The binder, a nanobody, covers a patch of strands and loops on a phage tail fiber protein from Bosea sp. Root670, where hydrophobic side chains lie among polar and charged ones. Every structure here is modelled, and every verdict on binding is a prediction from those models, not a measurement.

Target: MANLTSYARKKLGDHLVGHAAWTMPSPVYLALFTADPGLSGSFAAEVAGGDYARVNISAALSDADPTSGLIVNSTIITFPTPSASWGVVSHVGLCDAAAAGNLLTRQPLSVARLISSGDPFMLLEGQIQFSFA

Starting nanobody: EVQLVESGGGLVQTGDSLRLSCAASGSLSGNNVMAWFRQAPGKQRELVARVTSDGRTSYADFAKVRFTISRDTAKQTVYLQMSSLRPEDTAVYYCAVYEASGQYWGQGTQVTVSS

In silico complex, binder last:
């Protein structure tokens, strides 16, 4: 399973085989990381300070494609304007809460981005993708 | 590398119109967004309007009625037509381009609206 954390793999797996129900995460949020959060879904490298906040992206994500299962962001995702440098952001991840919570997926950005104070950051349509093949 | 050259700023009176333009040099990915932001003294930079490479536009609430964004794809140029200008529109206006590999900013152009 691509991009899923250990938490998400266990929840989906147990649900799929009828052993434990998993309530859909709602809303879901996009978080930014300066290093790969890894399979364990660590928040140690999540951006902090500088008016950083996760963004609710529930409305920005497509339904899963009925053939491929592909989910993309179908609208642009815009983060709050940084009040201090957020550093070099290399990864993003889907979370089930605005703060704390669980990391569900993670993926690298195609190019790591230095996010400087005062420079709004956005992700264009299609830059966030999930697949389960 | 993408470089942005802005023009059209200046001092105008309340009620005037002004057109900003910004030309991008260098190659852009096919999926890109050109945008205008503004920053008033003591405030954070805020989105004014943006336009995708296939022409879809989005506006901040304060800009919806009075401002129009457009682009000329052949010239890689974005425009902001500002109408019915007010003193609260006084700011440095920044051109930005977002694409797959990065984001790029112009130097900014001052717009000052006197009462």
């Amino acid at each position: 399973m691509a991009n899923l954390t250990s938490y998400a793999r266990k929840k989906l797996g147990d649900h799929l085989v009828g052993h434990a129900a998993w309530t859909m995460p709602s809303p879901v949020y996009l978080a930014l990381f300066t290093a790969d959060p890894g399979l364990s879904g660590s928040f140690a490298a999540e951006v902090a300070g500088g008016d950083y906040a996760r963004v609710n992206i529930s409305a920005a994500l497509s339904d899963a494609d009925p053939t491929s299962g592909l989910i993309v962001n179908s609208t642009i995702i815009t983060f709050p304007t940084p009040s201090a440098s957020w550093g070099v952001v290399s990864h993003v991840g889907l979370c089930d809460a605005a703060a704390a919570g669980n990391l569900l997926t993670r993926q690298p950005l195609s190019v790591a981005r230095l996010i400087s104070s005062g420079d709004p950051f956005m992700l264009l349509e299609g830059q966030i993708q999930f697949s389960f093949a | 590398e993408v470089q942005l050259v802005e023009s059209g700023g200046g001092l105008v009176q309340t009620g005037d119109s002004l057109r900003l333009s910004c030309a991008a040099s260098g190659s852009l990915s096919g999926n890109n967004v050109m945008a205008w932001f503004r920053q008033a003294p003591g405030k954070q930079r805020e989105l004014v309007a943006r336009v995708t490479s296939d022409g879809r536009t989005s506006y901040a609430d304060f800009a919806k009625v009075r401002f129009t964004i457009s682009r000329d794809t052949a010239k890689q140029t974005v425009y902001l037509q500002m109408s019915s200008l007010r003193p609260e529109d006084t700011a440095v206006y920044y051109c930005a381009v977002y694409e797959a590999s990065g984001q790029y900013w112009g130097q900014g152009t001052q717009v000052t609206v006197s009462s």

Numbering runs sequentially along each chain, not by an antibody scheme. Substitutions are always in the binder, and each mutant is compared with the parent sequence, the best design so far.

## Mutant 1

Q: Is predicted binding preserved in Arg56Lys/Ser101Asp?

A: Preserved and improved, so both substitutions enter the parent sequence. In CDR2, Lys56 keeps arginine's salt bridge to target Glu125. In CDR3, Ser101 only grazes the target, whereas Asp101 hydrogen-bonds to target Ser110 and rests against Val111. That new foothold may explain the gain, though neither change is tested alone.

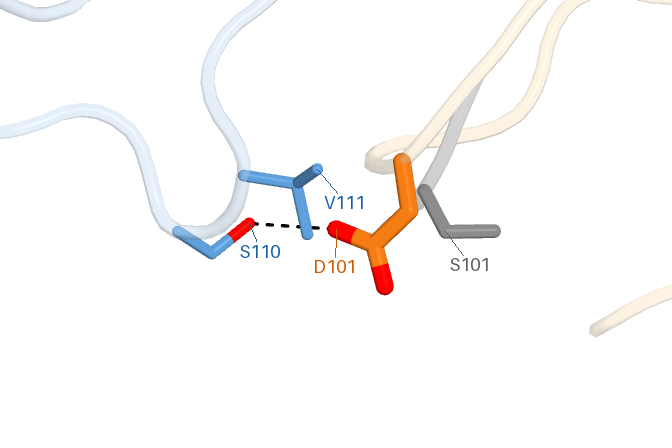
Ser101Asp beside target Ser110 and Val111, with the old side chain gray, the new one orange and target residues blue. Only one of the repeated predictions is pictured each time, with dashes for its possible hydrogen bonds; a bond that most other predictions lack is treated as absent in the text.

## Mutant 2

Q: Does Tyr98Phe/Gly102Ser make the modelled binder stickier?

A: No, far less sticky, with no reliable pose. The parent's Tyr98, in CDR3, hydrogen-bonds to the backbone of target Pro120 and lies against Pro120 and Met122. Phenylalanine keeps the ring but lacks the hydroxyl, a plausible cost. Gly102 only brushes target Arg113.

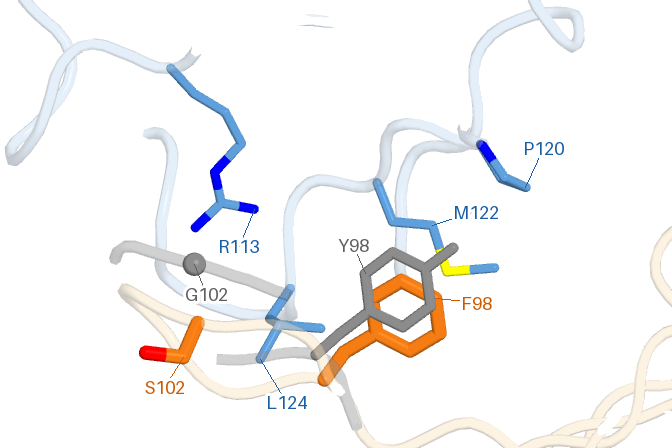
Tyr98Phe/Gly102Ser with target Arg113, Pro120, Met122 and Leu124.

## Mutant 3

Q: Does Thr52Val/Gly102Pro enhance predicted binding?

A: No, it sharply reduces it, and no convincing complex emerges. Binder Thr52 and Gly102 hardly reach target Ile76 and Arg113, so contacts explain little. Proline may restrict the backbone that CDR3 needs.

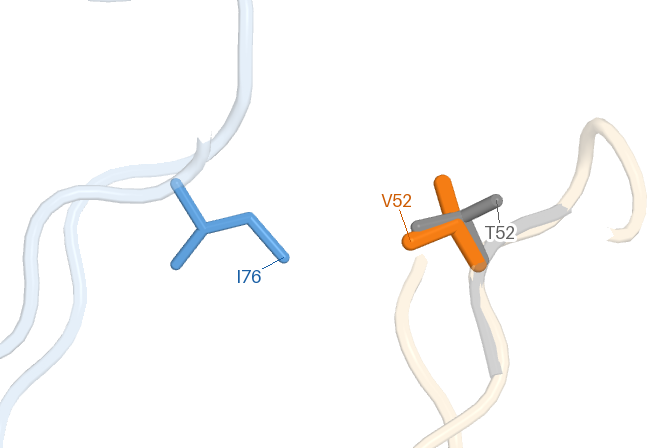
Thr52Val near target Ile76, laid onto the parent's pose.

## Mutant 4

Q: Could Lys56Tyr/Gln103Arg cost the binder some of its predicted grip?

A: Yes, the grip loosens greatly and the pose becomes uncertain. Tyrosine cannot replace lysine's salt bridge to target Glu125. Binder Gln103 hydrogen-bonds to target Arg113 and the Pro120 backbone, and arginine there could bring two positive charges together.

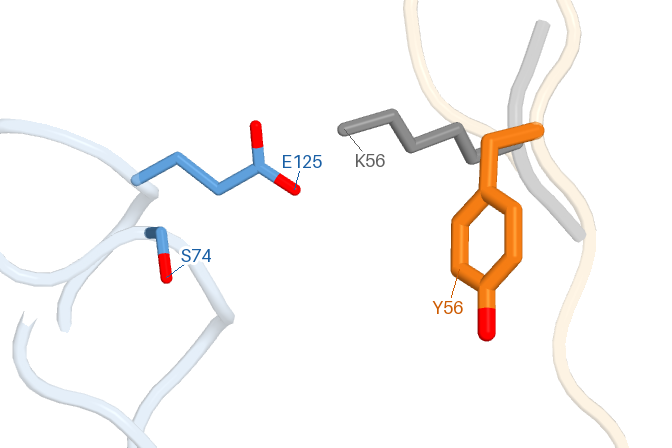
Lys56Tyr near target Ser74 and Glu125, laid onto the parent's pose.

## Mutant 5

Q: Does Ala100Ile/Gly102Ser/Gln103His leave predicted affinity intact?

A: Predicted affinity actually increases, and all three carry forward. Ile100 retains alanine's contacts with target Gln127 and adds packing against Leu124, a natural hydrophobic partner, while losing a backbone hydrogen bond to Arg113. His103 still bonds to target Arg113 but trades the Pro120 backbone for Asp119. Target Asp119 also gains a hydrogen bond from binder Trp105 and loses its salt bridge to binder Arg45.

Ser102 remains peripheral. Its acceptance here suggests that Tyr98Phe was the trouble in mutant 2.

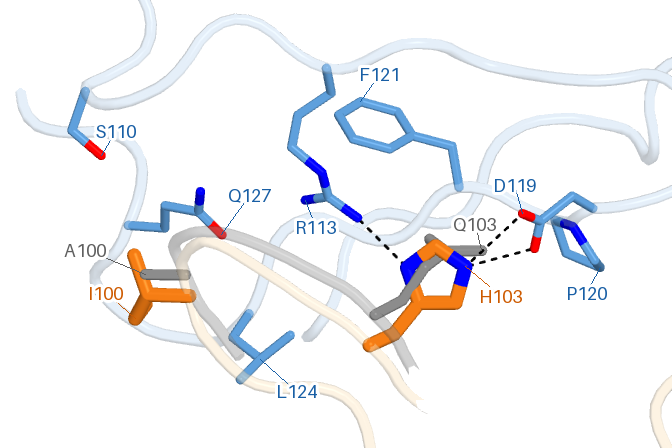
Ala100Ile/Gln103His among target Arg113, Asp119, Pro120, Leu124 and Gln127.

## Mutant 6

Q: Is predicted binding preserved in Ile100Tyr/Asp101Arg?

A: No, it is greatly reduced, without a dependable pose. Tyrosine may be too bulky where isoleucine meets target Leu124 and Gln127. Arginine reverses the charge and lengthens the side chain that bonds to target Ser110.

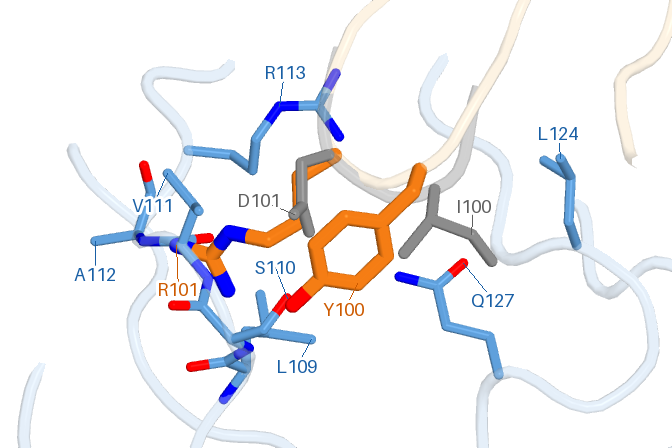
Ile100Tyr/Asp101Arg near target Ser110, Val111, Leu124 and Gln127, laid onto the parent's pose.

## Mutant 7

Q: Is Tyr98Leu/Ile100Lys expected to make the binder stickier?

A: No, much less sticky, and its placement is unresolved. Leucine lacks the hydroxyl to bond with target Pro120, while lysine would bring a charge toward hydrophobic target Leu124. Either could be responsible.

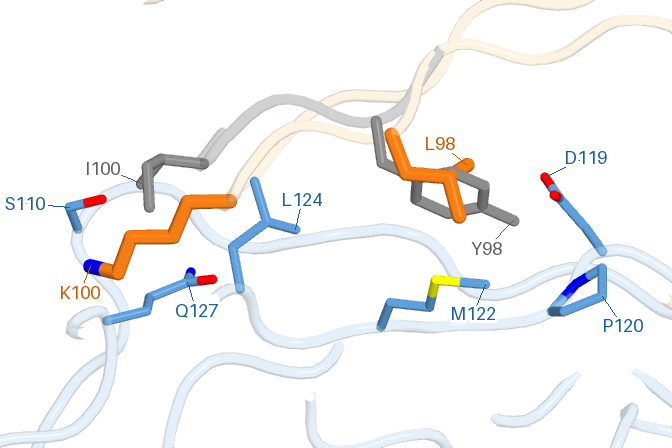
Tyr98Leu/Ile100Lys near target Pro120, Met122, Leu124 and Gln127, laid onto the parent's pose.

## Mutant 8

Q: Does Asp54Leu/Tyr98Phe enhance modelled binding?

A: No, it reduces it substantially. Leu54 removes a negative charge near target Glu125, which ought to help, but makes no lasting contact. Phe98 still touches target Met122 yet loses both the hydrogen bond and the packing with Pro120. The missing hydroxyl is again the likelier cause.

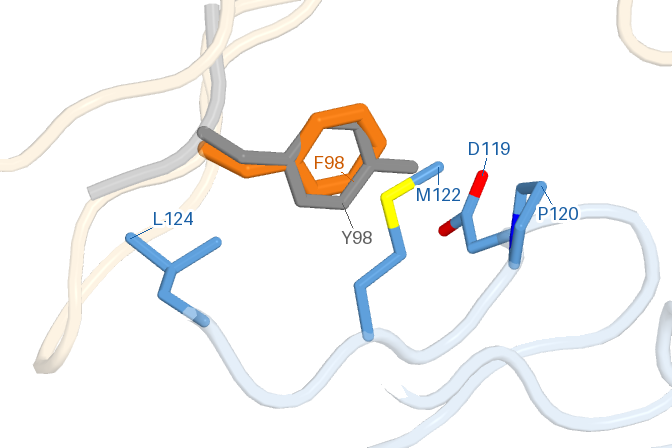
Tyr98Phe beside target Asp119, Pro120, Met122 and Leu124.

## Mutant 9

Q: Could Asn31Leu/Ser102Leu weaken the predicted grip?

A: Yes, severely, leaving no trustworthy pose. In CDR1, Asn31 leans on target Leu124 and hydrogen-bonds to the Glu125 backbone. Leucine is similar in size, but its side chain cannot make that bond. Ser102 has little contact to lose, so its part is unclear.

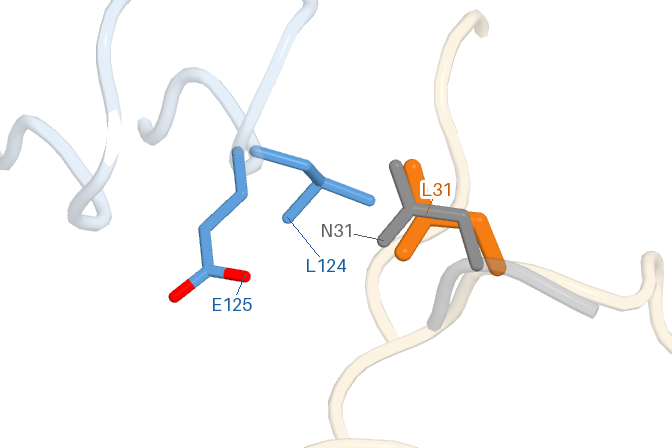
Asn31Leu beside target Leu124 and Glu125.

## Mutant 10

Q: Does Lys56Ile/Tyr98Phe leave predicted affinity intact?

A: No, predicted affinity drops steeply, and the binder finds no definite placement. The pair removes the charge facing target Glu125 and the hydroxyl facing target Pro120. Hydrophobic replacements presumably cannot compensate for these polar anchors.

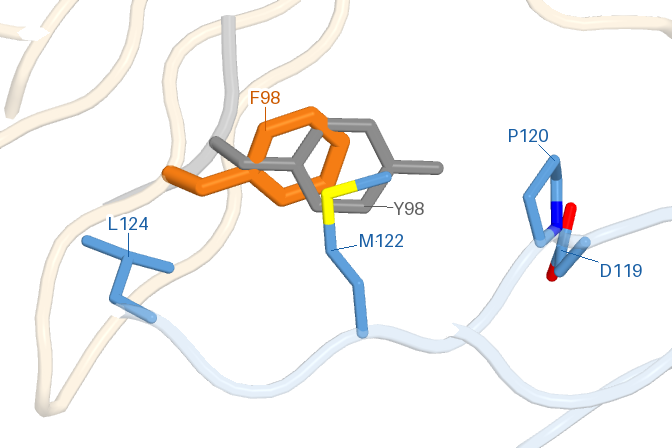
Tyr98Phe with target Asp119, Pro120, Met122 and Leu124.

## Mutant 11

Q: Is modelled binding preserved in Asn32Asp/Arg50Lys/Ile100Trp?

A: No, it falls a long way, with no credible pose. Binder Asn32 just skims target Leu124, and aspartate adds negative charge near an acidic loop. Lysine may not reproduce Arg50's packing against target Ile76 and Met122 or its hydrogen bond to Thr78. Tryptophan may crowd target Leu124 and Gln127. These effects cannot be separated.

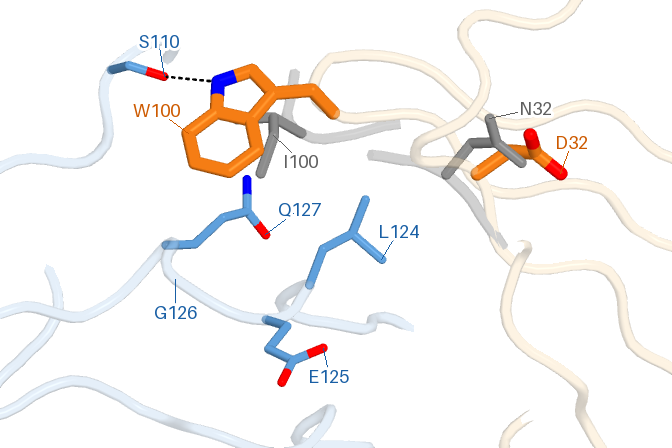
Asn32Asp/Ile100Trp near target Leu124, Glu125 and Gln127.

## Mutant 12

Q: Does Arg50Ser/Asp54Ala make the modelled binder stickier?

A: Yes, stickier, and this becomes the parent sequence. Ser50 gives up arginine's contacts with target Thr78 and Met122 and scarcely reaches Ile76. Ala54 has no steady contact, but removes the like charge near target Glu125. Meanwhile binder Val33 shifts from target Ile76 to Met122, and binder Lys56 gains a hydrogen bond to the target's Ser74 backbone. Less bulk and less repulsion may let the neighbors settle better.

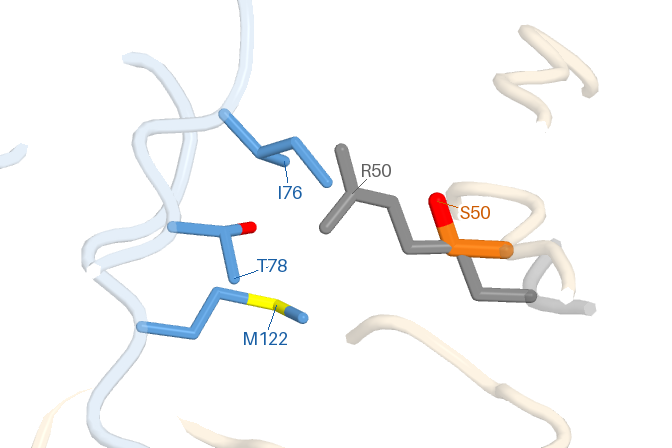
Arg50Ser beside target Ile76, Thr78 and Met122.

## Mutant 13

Q: Does Asn31Val/Ser50Asp/Ser102His enhance predicted binding?

A: No, it reduces it heavily. Val31 loses the hydrogen bond to target Glu125 and most contact with Leu124, which binder Ile100 also stops packing against. Asp50 puts a charge near hydrophobic target Ile76 and Met122, while His102 stays marginal. Added packing by binder Val33 and Thr52 against target Ile76 apparently cannot compensate.

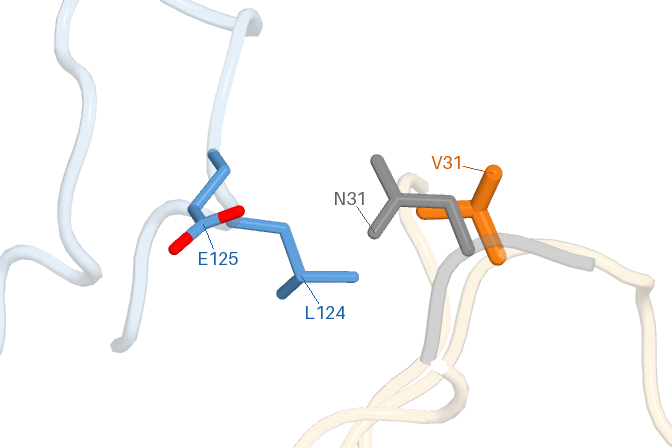
Asn31Val beside target Leu124 and Glu125.

## Mutant 14

Q: Could Val33Lys/Asp101Gly cost the binder some of its modelled grip?

A: Yes, the grip loosens drastically, and the pose is in doubt. Lysine would place a charge where valine nestles against target Met122 and Leu124. Glycine removes the side chain that engages target Ser110 and Val111.

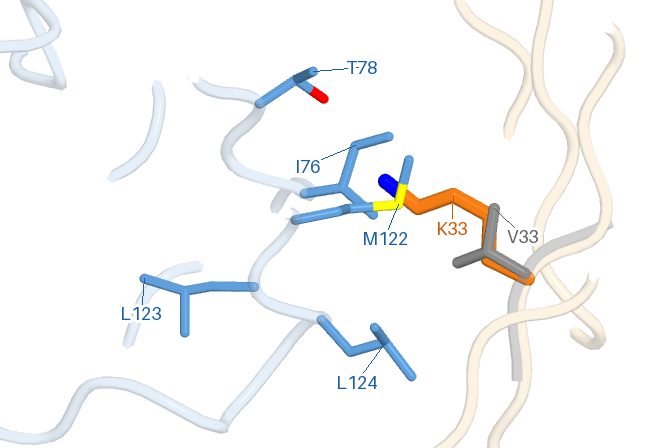
Val33Lys near target Ile76, Met122 and Leu124, laid onto the parent's pose.

## Mutant 15

Q: Does Val33Ser/Thr52Tyr leave predicted affinity intact?

A: No, predicted affinity drops sharply, with no settled pose. Small, polar serine probably covers target Met122 and Leu124 poorly. Binder Thr52 only edges target Ile76 and Glu125, but a tyrosine ring may not fit there.

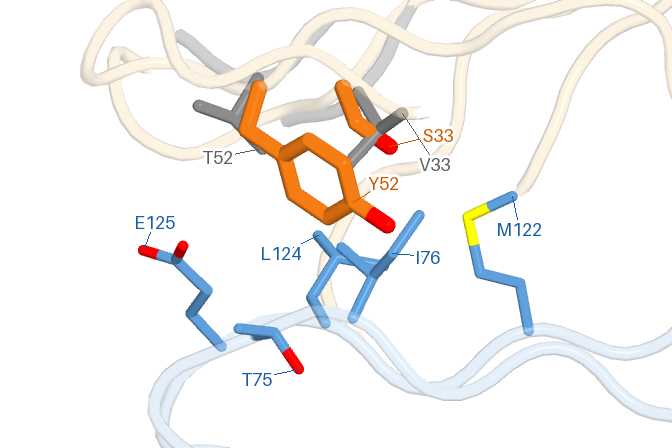
Val33Ser/Thr52Tyr near target Ile76, Met122, Leu124 and Glu125, laid onto the parent's pose.

## What the target wants

The best design is mutant 12, carrying Arg50Ser/Asp54Ala/Arg56Lys/Ala100Ile/Ser101Asp/Gly102Ser/Gln103His. Its interface is confidently modelled, and it is predicted to bind far better than the starting nanobody.

Final sequence: EVQLVESGGGLVQTGDSLRLSCAASGSLSGNNVMAWFRQAPGKQRELVASVTSAGKTSYADFAKVRFTISRDTAKQTVYLQMSSLRPEDTAVYYCAVYEIDSHYWGQGTQVTVSS

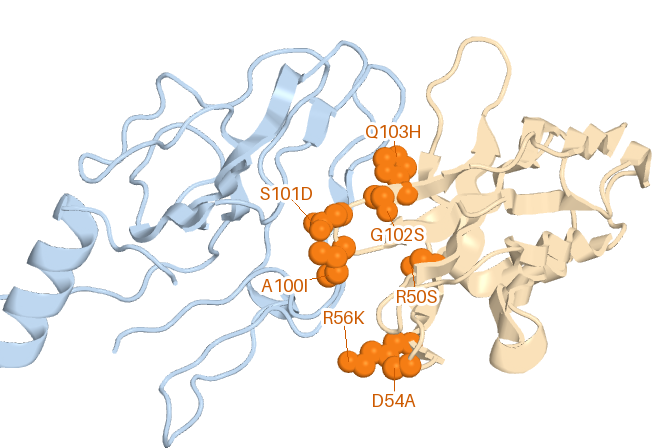
The whole final complex, target pale blue and binder pale orange, with side chains that differ from the start as orange spheres.

The predictions favor compact hydrophobic side chains, binder Val33 and Ile100, over the target's Met122 and Leu124. Around them they favor polar anchors: binder Tyr98 and Asn31 to the target backbone at Pro120 and Glu125, Lys56 to Glu125's charge, Asp101 to Ser110, and His103 to Arg113 and Asp119. Small, uncharged residues suit binder positions 50 and 54. The unchanged framework residues Phe37 and Trp105 cover target Pro120, while Gln44 and Arg45 meet target Thr81.

Because substitutions always come in groups, individual roles remain inferences. With that caution, the predictions argue against removing the Tyr98 hydroxyl, making binder positions 31 or 56 hydrophobic, putting large rings at 100, or pressing charged or polar side chains against the target's hydrophobic patch.